# Fitting a minibinder to an insect 5-demethoxyubiquinone hydroxylase

Let us begin with a phenylalanine. It sat in a loop just ahead of a helix, an aromatic ring at the edge of an otherwise helical site. It belonged to our target, the mitochondrial 5-demethoxyubiquinone hydroxylase from Endopterygota.

Here is the target sequence: MNGMLRRGLSRPEPRLLSKRYLSSATGGGSAGTTEGGSSETTPLRPRPNALTDEIIRVDHAGELGADRIYAGQMAILGNGPLGKTIGHMWEQEKEHRKQFEQLIQQHRVRPTIMTPIWNVAGFVLGAGTALMGEKAAMACTVAVETVIVEHYNDQLRQIMEAPNPDKELLATITKFRDEEQEHHDTGIDHGAEQAPFYQAMTEVIKFGCKTAIAISKKI

And here is the starting minibinder, 69 residues long: QMSPEDWLKQFLRENGVSDEDYEKAREDPLLGVAAFKEIALKAGEEGDFDKLGKVPRAAGIFFYLLRQK

Each round made one edit to the best design so far, which I will call the incumbent. All the structures and binding effects were computed, and it would take experiments to confirm them.

## Round 1: F63I

The first edit replaced Phe63, in the binder's fourth helix, with isoleucine. The starting design had no reliable placement on the target, so I cannot tell you what the ring touched.

The calculation disfavored the edit, and the starting design remained the incumbent. The variant could not be placed reliably either, leaving no contacts to explain why a smaller, branched side chain fared worse.

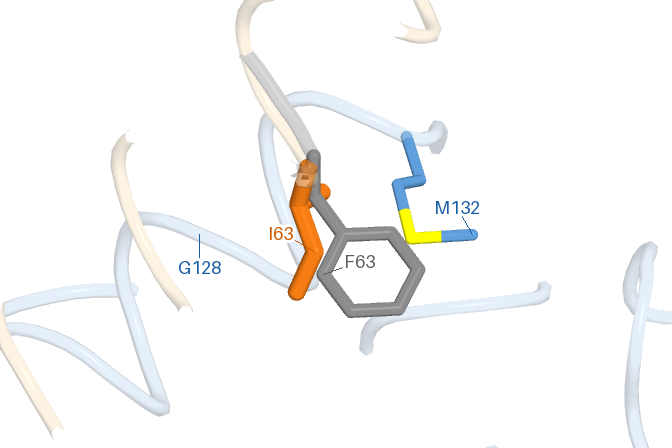
F63I, with the old binder laid onto the new pose, the old side chain in gray, the new one in orange, and target residues Gly128 and Met132 in blue. In every panel, a dashed line is a polar contact in that particular model; some don't hold up in repeat predictions, and the text doesn't count them.

## Round 2: F63V

The binder's Phe63, its partners still unknown, next became valine, which is one carbon shorter than isoleucine.

This was a predicted loss and was dropped. The binding position stayed uncertain. Valine and isoleucine both branch close to the backbone and lack the ring's broad surface, so either shape or lost bulk may have mattered.

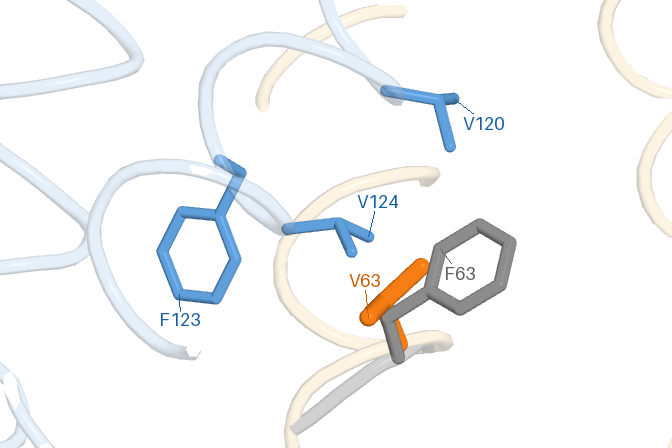
F63V, with the old binder laid onto the new pose, beside target residues Val120, Phe123 and Val124.

## Round 3: F63M

Now consider methionine, which is hydrophobic, unbranched and flexible. It replaced the same binder residue, Phe63, for which no contacts could be assigned.

The variant was a poorer predicted binder, so phenylalanine stayed. Again no trustworthy arrangement emerged. Branching could not account for all three results, which suggested that the size or flatness of the ring was useful.

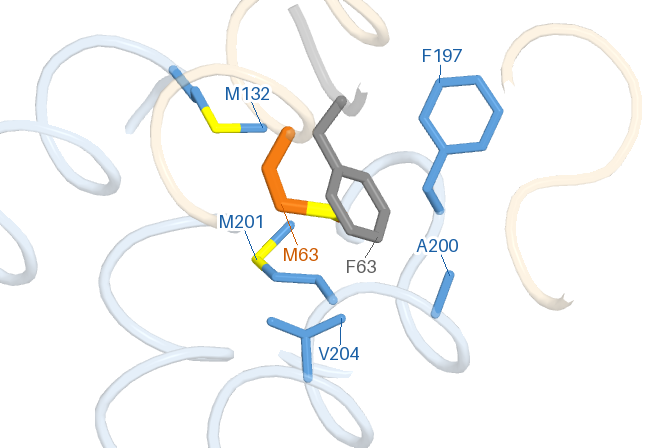
F63M, shown with target residues Met132, Phe197, Ala200, Met201 and Val204.

## Round 4: L30V

Over in the binder's third helix, Leu30 was shortened to valine. Like the rest of the starting design, it had no dependable target contacts.

The edit was disfavored by the calculation and set aside. The complex remained too uncertain to offer a reason, although valine generally suits a helix less well than leucine does.

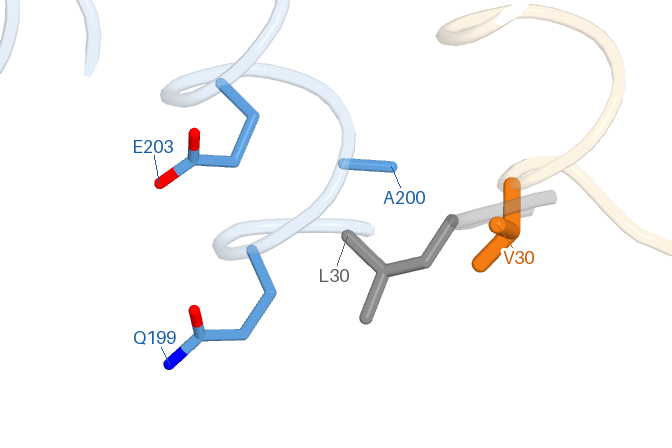
L30V, shown with target residues Gln199, Ala200 and Glu203.

## Round 5: L66Y

Near the end of the binder's fourth helix, Leu66, also without known partners, gave way to tyrosine, a larger aromatic residue tipped with a hydroxyl.

A predicted loss followed, and the starting design held its place. With neither version convincingly docked, I cannot say whether bulk or polarity was responsible.

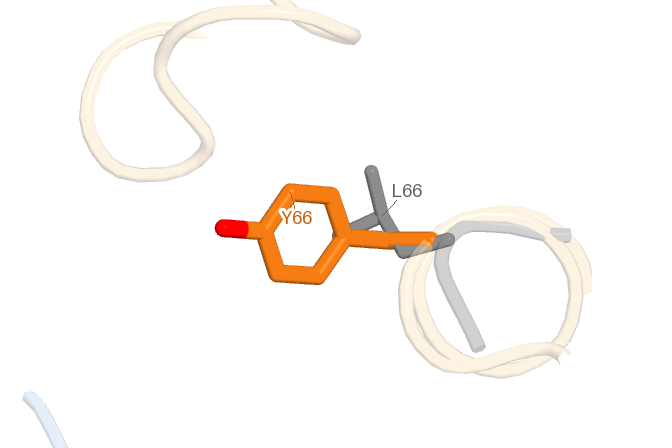
L66Y, with the old binder laid onto the new pose and no target residue near enough to draw.

## Round 6: R67Q

One position along, the binder's Arg67 became glutamine, exchanging a long, positively charged side chain for a shorter, neutral amide. What the arginine touched was unknown.

The predicted gain was large, and this variant became the incumbent. For the first time the binder settled into a credible position, with Gln67 resting against the target's Met132. A plausible reading is that glutamine fitted beside this nonpolar residue, where arginine would have brought extra length and a charge that is costly to withdraw from water.

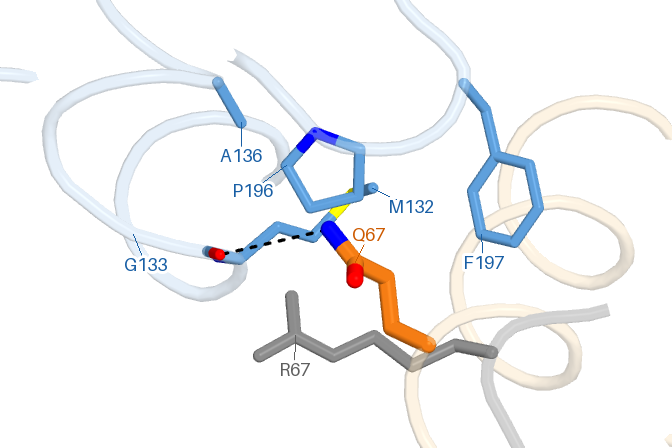
R67Q, shown with target residues Met132, Gly133, Ala136, Pro196 and Phe197.

## Round 7: L41K

In the new incumbent, Leu41 of the binder's third helix lay against the target's Phe207. This round made it lysine.

The calculation disfavored the change, so leucine was retained. Lys41 still reached Phe207, and here is a useful lesson: keeping a contact does not guarantee keeping its quality. Leucine's compact hydrocarbon end probably matched the ring better than a flexible chain ending in a charge.

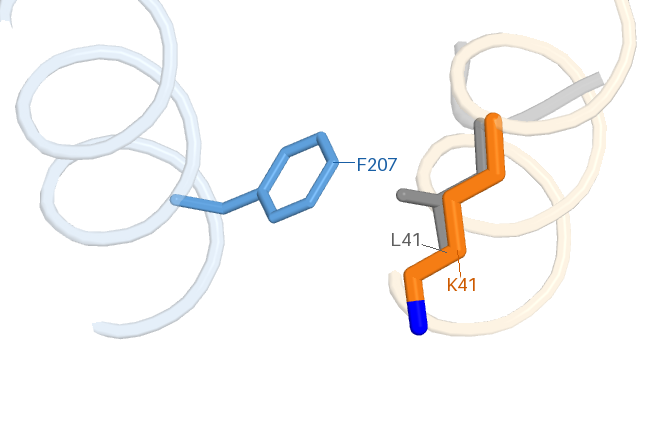
L41K, shown with the target's Phe207.

## Round 8: P29N

This brings us to the loop phenylalanine I began with, the target's Phe197. The binder's Pro29, early in the third helix, leaned on it and was changed to asparagine.

The result was a much poorer predicted binder, which was discarded. It no longer had a well-defined position on the target. Proline's ring often sits well against aromatic side chains, and it also restrains the backbone, so a flexible, polar replacement may have lost both benefits.

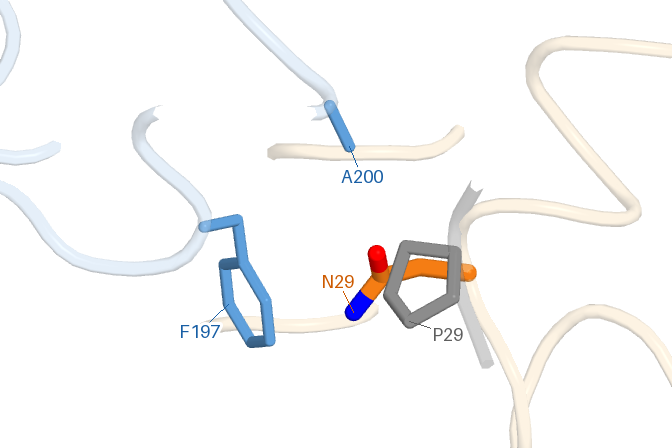
P29N, shown with target residues Phe197 and Ala200.

## Round 9: F63A

By now the binder's Phe63 had identifiable neighbors: it nestled among the target's Phe197, Ala200, Met201 and Val204. The edit cut it back to alanine.

This brought a large predicted loss, and the incumbent stood. The variant could not be docked with confidence. Removing the ring presumably left a gap in a hydrophobic cluster. That reading would also fit the losses with isoleucine, valine and methionine, though those were tried in the starting design.

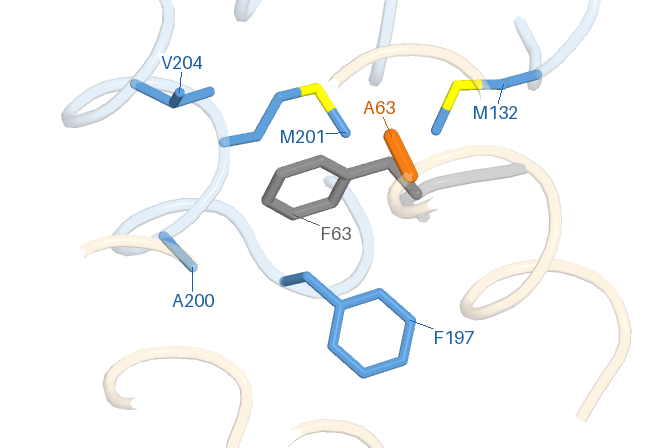
F63A, with the variant laid onto the earlier design's pose, beside target residues Met132, Phe197, Ala200, Met201 and Val204.

## Round 10: L66P

The binder's Leu66 met the target's Phe197 from the fourth helix. In this round it became proline.

The calculation strongly disfavored it, and leucine stayed. The binder's placement became uncertain. Proline lacks the backbone hydrogen needed for helical hydrogen bonding, so it may have distorted the helix close to Gln67. Since tyrosine had also lost here, the position seemed to suit a medium-sized, helix-friendly hydrophobic residue.

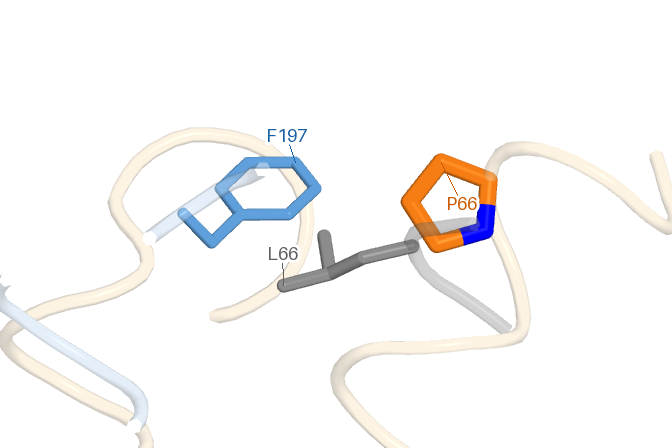
L66P, shown with the target's Phe197.

## Round 11: A59I

Ala59, about a turn before Phe63 in the binder's fourth helix, only grazed the target's Val204. It was replaced with isoleucine.

That made a better predicted binder, and A59I joined R67Q in the incumbent. Ile59 now made solid contact with Val204. The added carbons likely filled space that alanine's methyl group had left open, extending the hydrophobic patch around Phe63.

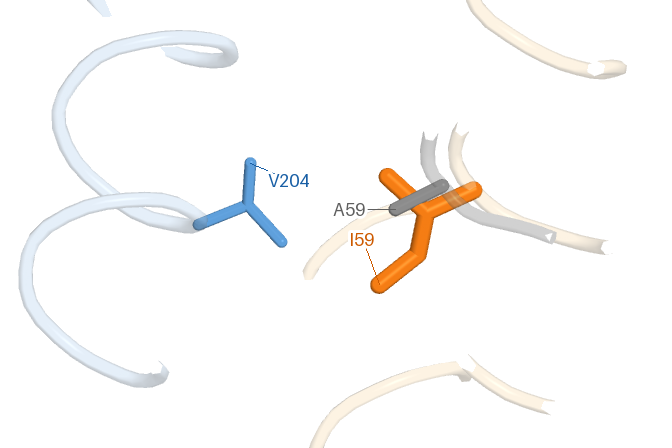
A59I, shown with the target's Val204.

## Round 12: I39L

The binder's Ile39, in the third helix, had no consistent contact with the target. It was exchanged for its isomer, leucine.

The exchange came out as a predicted loss and was not kept. Leu39 found no regular partner on the target either, so the contacts did not explain the result. The altered branching might have disturbed packing within the binder.

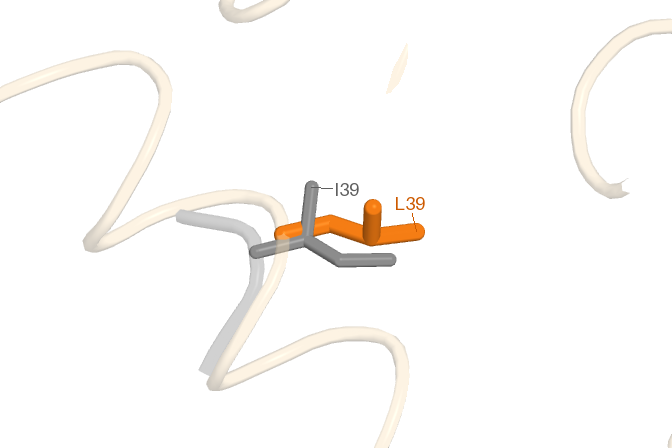
I39L, with no target residue close enough to be drawn.

## Round 13: P29D

Return with me to the binder's Pro29, still lying against the target's Phe197. This time it became negatively charged aspartate.

The predicted loss was large, and proline was retained. As with asparagine, the complex lost its defined arrangement. Because the neutral and charged replacements both fared so poorly, the loss of proline's rigid, nonpolar ring seemed a likelier cause than charge alone.

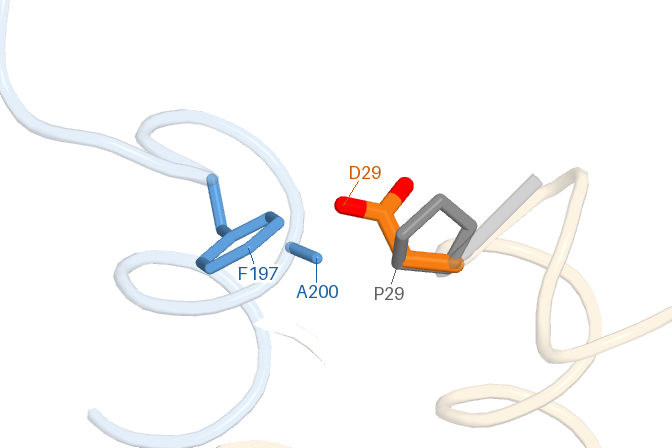
P29D, shown with target residues Phe197 and Ala200.

## Round 14: G44I

Toward the far end of the binder's third helix, Gly44 made no lasting contact with the target. The edit put isoleucine there.

The calculation favored it, and G44I was carried forward. Ile44 just brushed the target's Thr211. So light a touch may not explain the whole gain, and replacing a flexible glycine could also have steadied the helix.

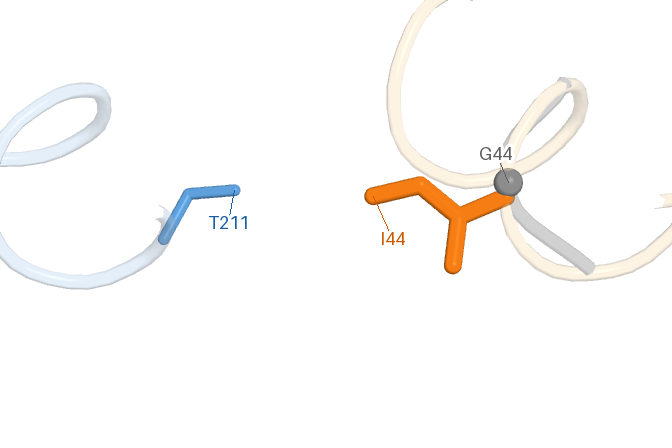
G44I, shown with the target's Thr211.

## Round 15: K69Q

Lys69 sat in a loop at the binder's C-terminus, without a steady partner on the target. Changing it to glutamine removed a positive charge.

This gave a predicted gain, and the variant became the incumbent. Gln69 had no persistent target contact either, but the binder shifted its position on the target. Any benefit was presumably indirect, since no contact at this residue accounted for it.

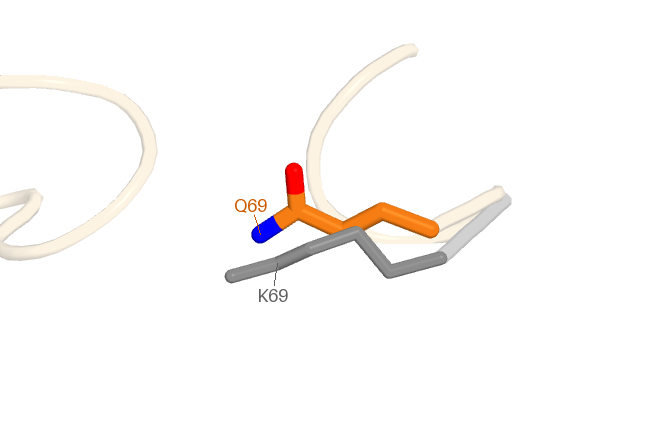
K69Q, with no target residue near enough to appear.

## What this target wants from a binder

The best design of the series carried R67Q, A59I, G44I and K69Q. It was a far better predicted binder than the start, and its interface was modelled with confidence.

Here is its sequence: QMSPEDWLKQFLRENGVSDEDYEKAREDPLLGVAAFKEIALKAIEEGDFDKLGKVPRAIGIFFYLLQQQ

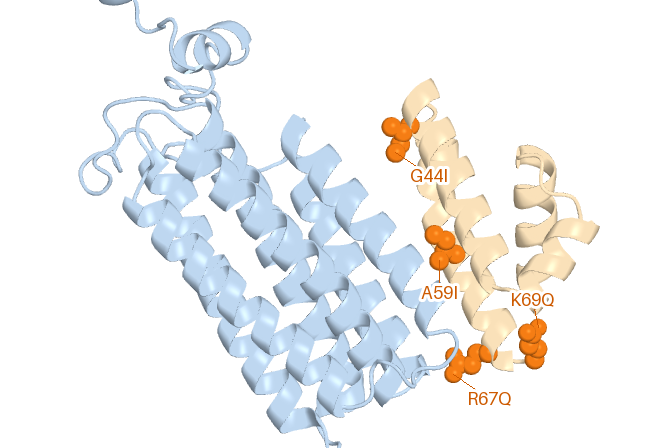
The whole final complex, with the target in pale blue, the binder in pale orange, and the side chains that differ from the start as orange spheres.

So what should you take away? The predictions favored a largely hydrophobic face built from two binder helices. On the fourth, they preferred an aromatic ring at position 63, which in the final model lay against the target's Ala200, Met201 and Val204, and isoleucine over alanine at 59, also against Val204. The target's Phe197 was met by the binder's rigid Pro29 and aliphatic Leu66. At binder position 67, neutral glutamine was much preferred to arginine, and in the final model it both touched the target's Met132 and hydrogen-bonded to its backbone.

Along the binder's third helix, Leu30 covered the target's Gln199 and Ala200, while Leu41 met its Phe207. Leucine was favored over the one alternative tried at each. The binder's Val33 lay against the target's Ala200, Glu203 and Val204, and its Ala40 and Lys37 against Phe207, with Lys37 also forming a salt bridge to Glu203. Those three binder positions were never edited, so their preferences remained untested. Outside the main interface, the calculation favored isoleucine at binder positions 39 and 44 and glutamine at 69.

The predictions argued against shrinking the binder's Phe63, making position 29 polar, putting lysine at 41, or placing proline or tyrosine at 66. They favored well-fitted nonpolar side chains on intact helices, covering the target from Phe207 back to the loop phenylalanine, Phe197.